The target was a bacterial metal-binding protein.

Target sequence: MNRRAALASLIGLGFVLVSFRSPKASAPQMHLVKDPNCGCCTDHAAYLQAHGFAVTIEESTDLDQIRRQRGIPDHLAGCHSIFVEGYVIEGHVPAAAIRKLLAERPAIKGIALPGMPPGSPGMSGTREGPLLVLVIDDGIMPRTFWSD

Starting minibinder sequence: QHHHHHHGGGSSRARRRRQARSMIRQLRRQYRIIELYARNSRSLRAYAQYAIILFNIERSIRLLRRLLQ

In silico complex, binder last:
């Protein structure tokens, strides 16, 4: 019986079977919260928009409290926080790392690029060495999510 | 009314300098915290990853200081 369905070479013409496209994905909607005095955060927002994300910007003087309420530890805190599809993105995270996050949807709070590395998206200067995007968790051991 | 405003004048430079000072304060605070994590790490690999971050913080502070010259 099972081989009859596979044998029916009509499956090769069953484009309906292969054309059951997933629902068309809309542009991911990002909510970026930054300190009023953070200029590089605005540049990161522009970078993300150029990479197909829809970004709204909110200025807040309470970012430290927001991060504390979200369980974002201080050593992983960025200069801005982005909220997207239930995840937190801290700092100047590359679009490739965010797309990996949204494709895989791991059971984590989010990802962070601490330290405002020169040459990271939205930062001036040139890169030296890898960009280490870490998993946001409470542990003292760093957990690399994405590199480079 | 808005045509003779300085776009490269003192207010823009002052804003960039305020931003640079704020970012440097944040980076110095984060440096101290990450330095503590590096010291308490249990493996050479964890220590090395924190060292990369500390190195980049130092580089970022140097770049930002140039805006204050």
């Amino acid at each position: 019986m099972n081989r009859r369905a596979a044998l029916a070479s009509l499956i090769g013409l069953g484009f309906v079977l292969v054309s059951f496209r997933s629902p068309k994905a809309s542009a991911p909607q990002m909510h970026l919260v930054k300190d009023p005095n953070c200029g590089c955060c605005t540049d990161h927002a522009a970078y993300l928009q150029a990479h197909g994300f829809a970004v709204t910007i909110e200025e807040s003087t309470d970012l430290d409290q927001i991060r504390r309420q979200r369980g974002i530890p201080d050593h992983l805190a960025g200069c801005h926080s982005i909220f997207v599809e239930g995840y937190v993105i801290e700092g100047h995270v590359p679009a490739a790392a965010i797309r990996k996050l949204l494709a895989e949807r791991p059971a984590i709070k989010g990802i962070a690029l601490p330290g405002m590395p020169p040459g990271s998206p939205g930062m001036s200067g040139t890169r030296e060495g890898p960009l280490l995007v870490l998993v946001i968790d409470d542990g003292i051991m760093p957990r690399t999510f994405w590199s480079d | 009314q808005h045509h003779h405003h300085h776009h490269g004048g003192g207010s823009s430079r002052a804003r960039r300098r305020r931003q640079a000072r704020s970012m440097i304060r944040q980076l110095r605070r984060q440096y101290r915290i990450i330095e503590l994590y590096a010291r308490n790490s249990r493996s050479l690999r964890a220590y090395a990853q924190y060292a990369i971050i500390l190195f980049n913080i130092e580089r970022s502070i140097r770049l930002l200081r140039r805006l204050l010259q």

All structures and changes in binding described here came from computation, not from experiment.

The substitution M23W, in the binder's first helix, was predicted to be neutral. Met23 had rested against target Cys40 and Met116, and the larger tryptophan kept Met116 while exchanging Cys40 for Cys38 and Cys79. Gains and losses elsewhere may have offset one another, and the starting design remained the parent sequence.

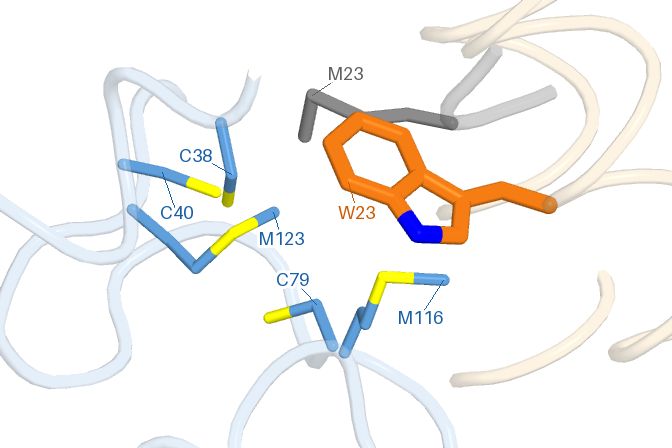
M23W beside target Cys38, Cys40, Cys79 and Met116, with the old side chain in gray, the new one in orange and target residues in blue. Each close-up shows one of several predicted models, with close polar atoms joined by dashes; the text follows the consensus of the predictions, so the two can differ.

R59Y, in the second helix, was predicted to weaken binding greatly. Tyrosine preserved the arginine's packing against target Pro118 and Glu128 and its hydrogen bond to the Thr126 backbone, but not its salt bridge to Glu128. Binder Ala46, Gln49 and Tyr50 also lost contacts, so the cost may have reflected a poorly accommodated ring rather than charge alone. The variant was discarded.

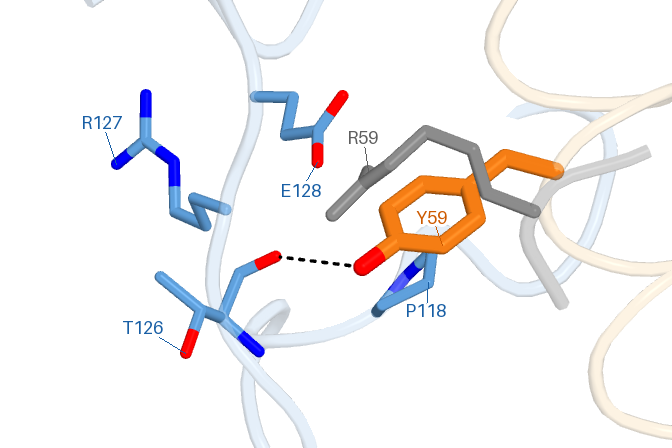
R59Y with target Pro118, Thr126 and Glu128.

Predicted binding was weaker with S60R, which was not kept. Like serine, arginine hydrogen-bonded to the backbone of target Met116, and it added packing against Met116 and Met123. However, binder Ala46, Gln49 and Tyr50 lost contacts around target Ile140 and Pro142, suggesting that the long side chain disturbed the seating of the second helix.

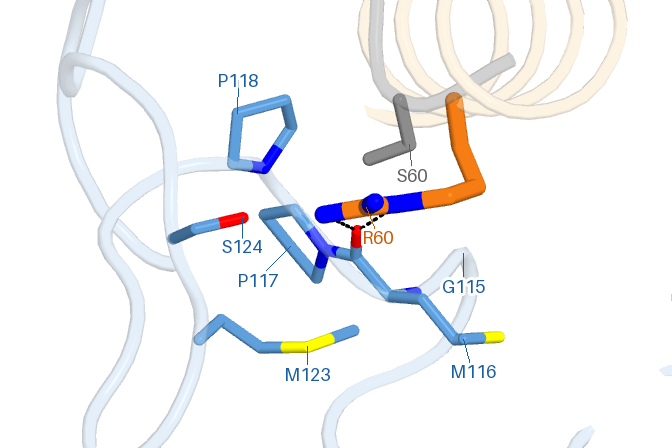
S60R next to target Met116 and Met123.

The combination of M23L and Q30Y, both in the first helix, was far inferior by the score and was dropped. The binder adopted a different pose, in which Leu23 had no persistent target contact and Tyr30 lay against target Leu132 and Leu134. The hydrogen bonds from Gln30 to the backbone of target His75, Ala77 and Gly115 were gone. These may have helped fix the original orientation, although neither substitution was isolated.

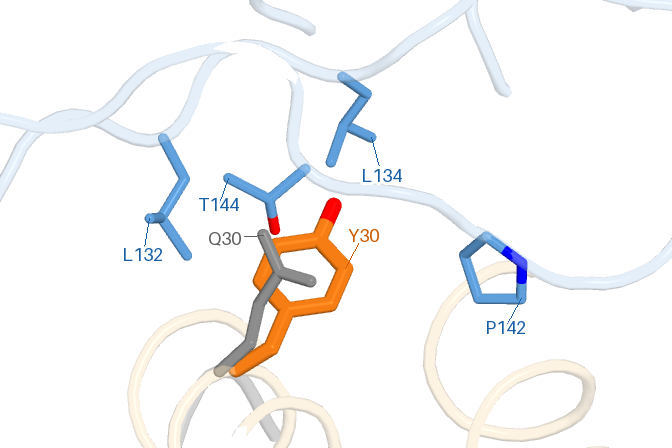
Q30Y with target Leu132 and Leu134, the parent binder being superposed on the variant's pose.

Together, Y37N and Y50D were predicted to destabilize the complex severely, and no reliable binding mode emerged. In the parent sequence, which was retained, Tyr37 lay against target His75 and Ile140, while Tyr50 touched Pro142 and hydrogen-bonded to the Ile140 backbone. Replacing both rings with short polar groups plausibly removed too much packing surface from this end of the interface.

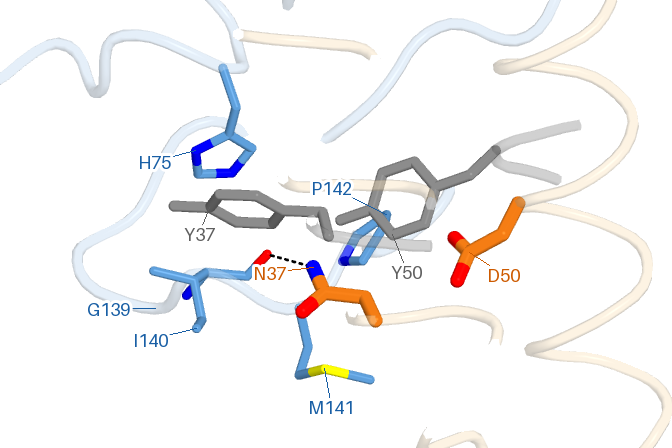
Y37N and Y50D near target His75, Ile140 and Pro142.

A variant carrying I33T and L63H was predicted to strengthen binding. In the first helix, Thr33 kept the isoleucine's contact with target His75 but not with Asp74. In the second, His63 still lay against target Pro118 and also reached Ser124, with a hydrogen bond that leucine's side chain could not make. Binder Met23 gained a contact with target Cys79, and Gln26 a hydrogen bond to the Ala77 backbone. The benefit could not be assigned to either substitution alone, and both entered the parent sequence.

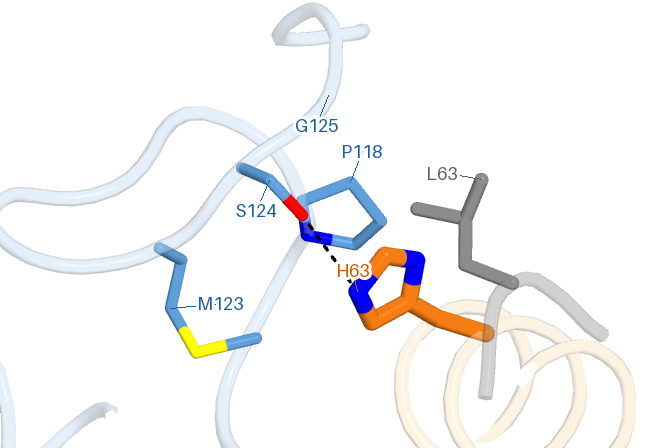
L63H with target Pro118 and Ser124.

Q30H was predicted to be strongly deleterious and was rejected. In the updated parent sequence, Gln30 rested against target His75 and hydrogen-bonded to the backbone of Asp74 and Ala77, whereas the variant could not be placed on the target with confidence. Histidine is also polar, but its rigid ring presumably could not reproduce the reach and geometry of the glutamine amide.

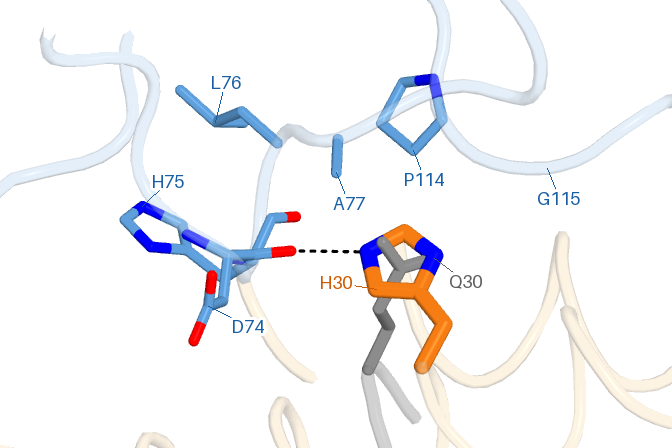
Q30H among target Asp74, His75 and Ala77.

Pairing M23F with R59L left predicted binding essentially unchanged, and the parent sequence stood. Phe23 kept the methionine's contacts with target Cys79 and Met116 and added Cys38. Leu59 maintained packing against target Pro118 and Glu128 without the salt bridge or the hydrogen bond to Thr126. Those polar interactions therefore appeared dispensable here, unless a gain from Phe23 masked their loss.

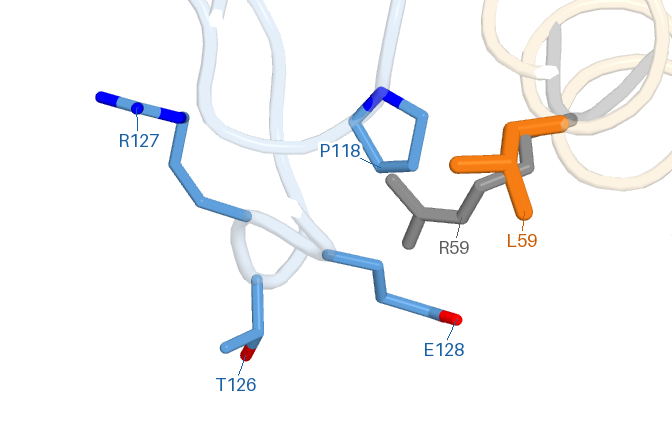
R59L with target Pro118, Thr126 and Glu128.

The second-helix substitutions I57L and S60G were together predicted to weaken binding and were not adopted. Leu57 sat more closely against target Gly115 than isoleucine had, but Gly60 only grazed the target, losing the serine's packing and hydrogen bond with Met116. Glycine also tends to destabilize helices, making it the likelier, though unproven, source of the loss.

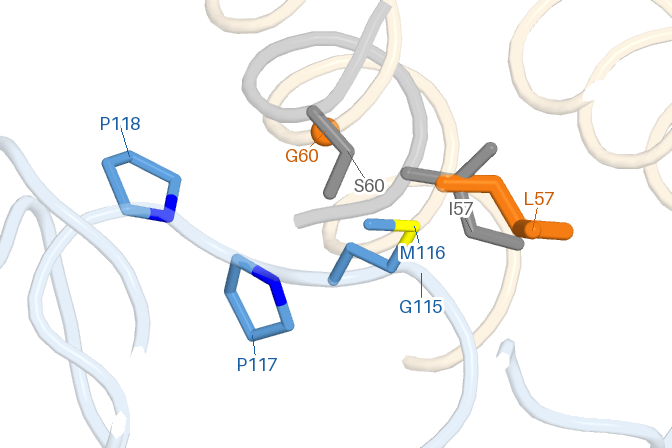
I57L and S60G along the target loop from Gly115 to Pro118.

The variant with Q49L and Y50L was inferior by the score and was set aside. Gln49 had touched target Leu132 and hydrogen-bonded to Thr144, and Tyr50 had covered Met141 and Pro142. Both leucines contacted only Pro142, and binder Tyr37 lost its contacts with Met141 and Pro142. Aliphatic side chains seemed a poor replacement for the amide and ring at this partly polar surface.

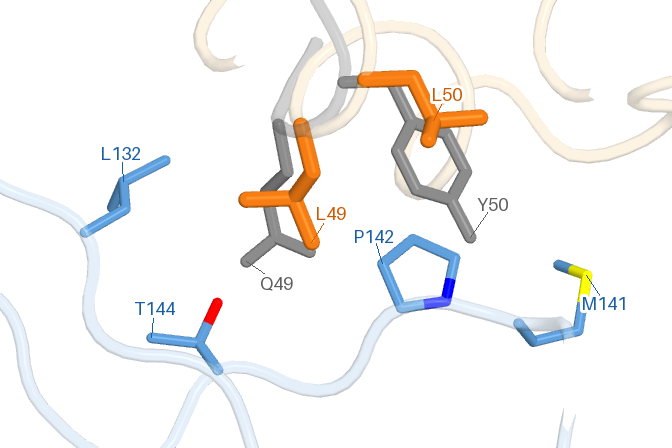
Q49L and Y50L with target Leu132, Met141, Pro142 and Thr144.

L64F, near the end of the second helix, was predicted to be deleterious and was not retained. Leucine and phenylalanine both lay against target Met116, so the contacts did not explain the difference.

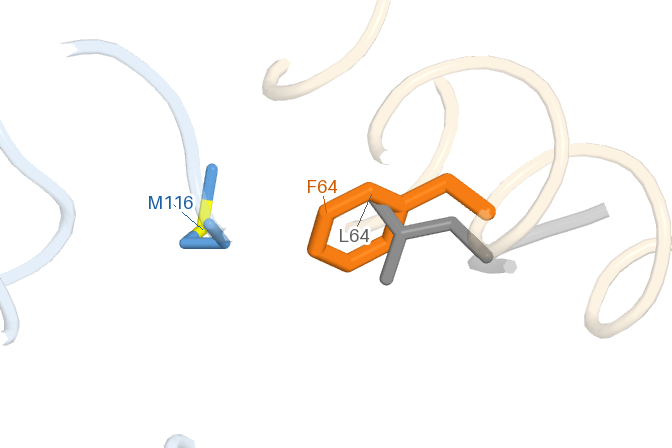
L64F beside target Met116.

With I34Y, in the first helix, predicted binding was stronger. Ile34 had made only marginal contact with target His75, whereas tyrosine lay against His75, Pro114 and Leu134 and hydrogen-bonded to the His75 backbone. The longer side chain apparently filled unused space, combining nonpolar packing with a polar anchor. Binder Tyr50 lost its packing against target Met141, and His63 against Ser124, but the substitution was carried into the parent sequence.

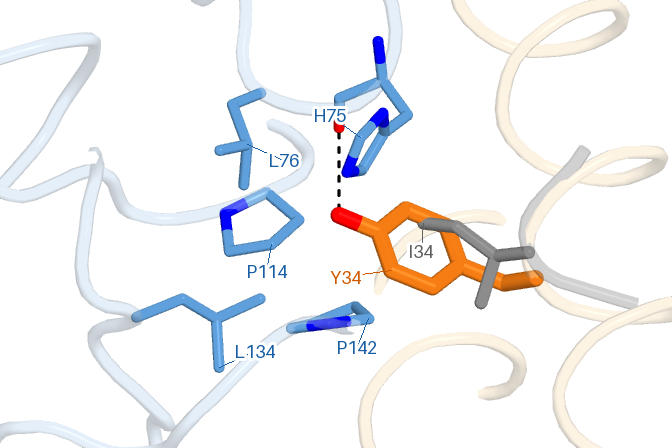
I34Y with target His75, Pro114 and Leu134.

N56D, in the second helix, was predicted to destabilize the complex markedly and was discarded. Aspartate preserved the contact with target Pro117 but lost the asparagine's hydrogen bond to the Pro130 backbone. The two side chains are nearly identical in size, so the likely cause was the exchange of a hydrogen-bond donor for a negative charge, which cannot donate to a backbone carbonyl.

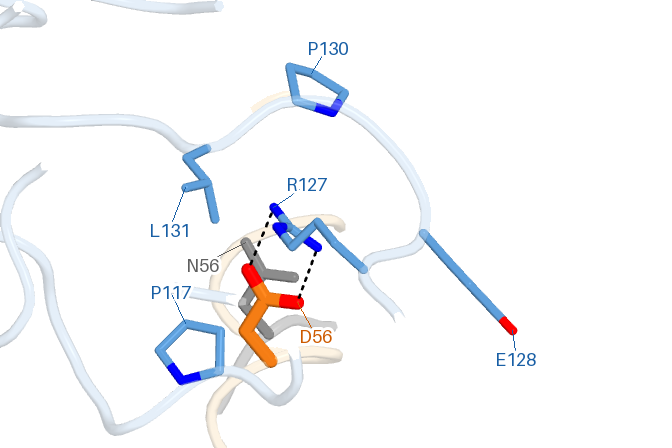
N56D with target Pro117 and Pro130.

Predicted binding was weaker when Q30D was combined with R59Q, and neither was kept. The shorter Asp30 scarcely reached target Asp74 and His75 and lacked the glutamine's backbone hydrogen bonds, while binder Arg29 lost its salt bridge to Asp74. Gln59 retained only target Pro118, giving up Thr126 and Glu128. Placing an acid near target Asp74 was plausibly unfavorable, but either substitution could have contributed.

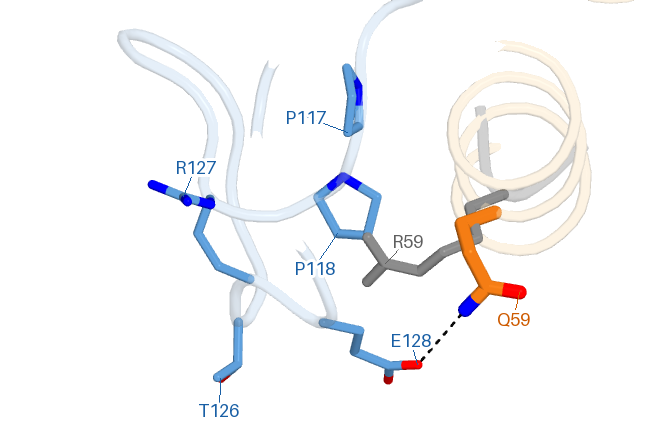
R59Q near target Pro118, Thr126 and Glu128.

Y34L together with N56F was far inferior by the score, leaving the parent sequence unchanged. Leu34 touched target His75 but lost the tyrosine's hydrogen bond and its reach to Pro114 and Leu134. Phe56 stayed against target Pro117 without bonding to the Pro130 backbone. The result agreed with the single substitutions at these positions, which had favored side chains able to bond to the target backbone.

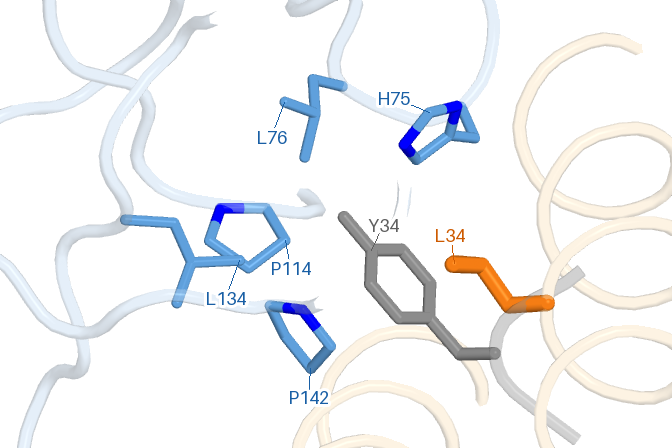
Y34L with target His75, Pro114 and Leu134.

Introducing R16H and S60Y was predicted to weaken binding severely, and the variant, which yielded no dependable pose, was rejected. Arg16, in the first helix, had only brushed target Asn37, whereas Ser60 had been closely engaged with Met116. Crowding by tyrosine was thus the more plausible explanation, in line with the result for S60R, although it was not tested alone.

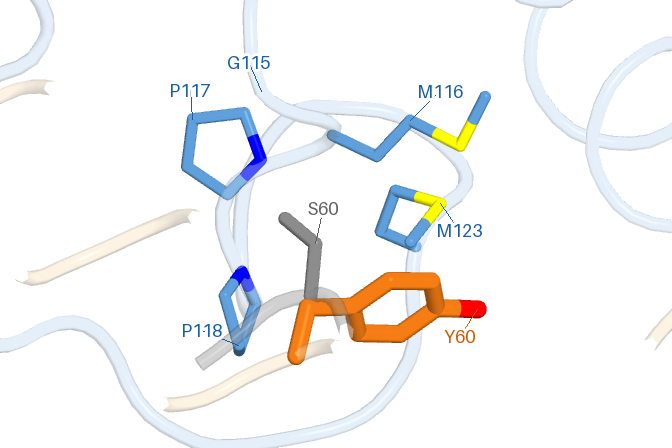
S60Y beside the target loop containing Gly115, Met116 and Pro118.

The pair R15L and L64R was predicted to be deleterious and was not carried forward. Leu15 largely lost the arginine's contact with target Asn37, and Arg64 only skimmed Met116 and Met123 where leucine had fitted against Met116. Binder Asn56 also lost its hydrogen bond to target Pro130. A charged side chain may have suited the methionine surface poorly, but the two effects were not separated.

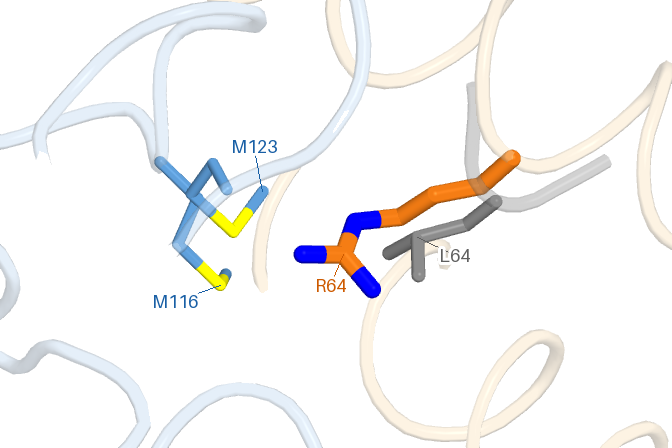
L64R with target Met116 and Met123.

R16K with L64Q was likewise predicted to destabilize the complex, and the parent sequence was retained. Lys16 made no lasting target contact, though arginine had made little, and binder Gln19 lost its contact with target Asp35. Gln64 was only loosely associated with target Met116, again suggesting that a polar side chain packed less well there than leucine.

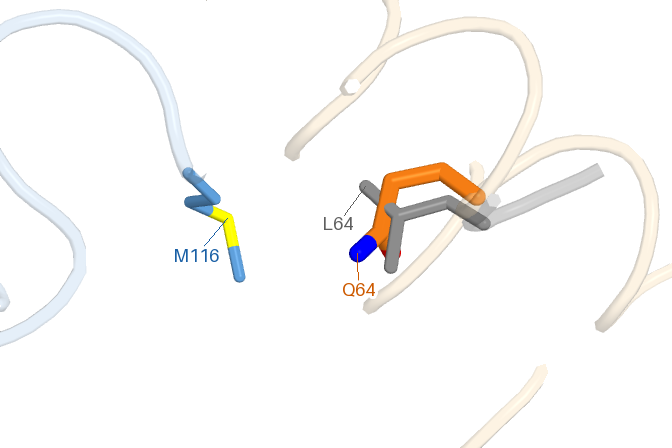
L64Q next to target Met116.

Predicted binding was much weaker with Q26Y and R29N in the first helix, and both were discarded. Tyr26 kept the hydrogen bonds to the backbone of target Ala77 and Gly78 and added packing against Gly78 and Met116. Asn29, however, lost the arginine's salt bridge to target Asp74, and binder Gln30 lost its hydrogen bond to the same residue. The added packing apparently did not compensate, though the ring itself may also have displaced neighboring contacts.

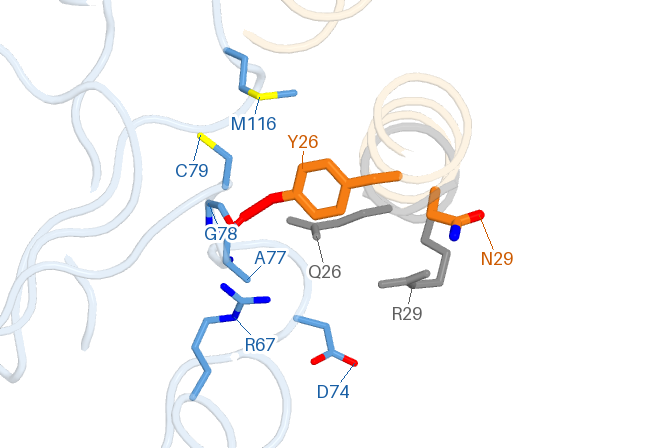
Q26Y and R29N with target Asp74, Ala77, Gly78 and Met116.

The best design carried I33T, I34Y and L63H. It was far superior to the starting design by the score, and its interface was modelled with confidence.

Final minibinder sequence: QHHHHHHGGGSSRARRRRQARSMIRQLRRQYRTYELYARNSRSLRAYAQYAIILFNIERSIRHLRRLLQ

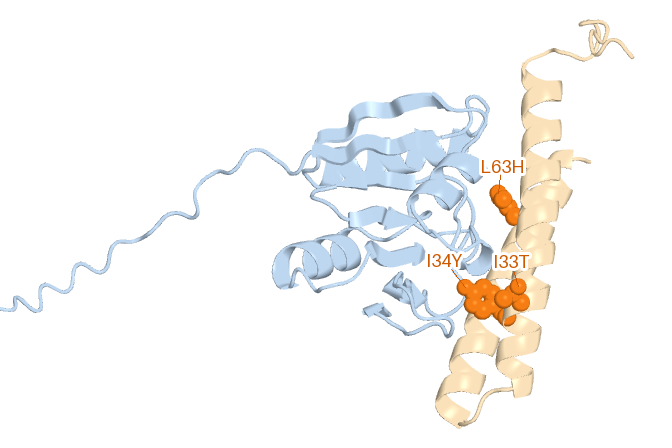
The final complex, with the target in pale blue, the binder in pale orange and the side chains that differ from the start as orange spheres.

Overall, the predictions favored two helices that combined hydrogen bonds to the target backbone with closely fitted nonpolar contacts. On the binder's first helix, Gln26 and Gln30 supplied amides to the backbone between target Asp74 and Gly78, and Arg29 paired with Asp74. Tyrosine at binder position 34 gave the only gain traced to a single substitution, bonding to target His75 while reaching Pro114 and Leu134. Binder Tyr37 and Tyr50 covered the region of target Pro142, and Gln49 bonded to Thr144, although these were varied only in pairs.

On the second helix, the predictions favored a neutral hydrogen-bond donor at position 56 for the target Pro130 backbone, a small serine at 60 against target Met116, and leucine at 64 on that same methionine. His63, against target Pro118, was favored jointly with Thr33. Binder position 23 tolerated large aromatic residues, and position 59 accepted leucine in place of arginine when Phe23 was present.

The predictions disfavored rings at binder positions 30, 59 and 64, an acid at 56, and bulk at 60. Paired substitutions also argued, less directly, against an acid at 30, glycine at 60, polar residues at 64 and removal of Arg29. Additional contacts did not reliably improve predicted binding, particularly when existing hydrogen bonds to the target backbone were lost in exchange.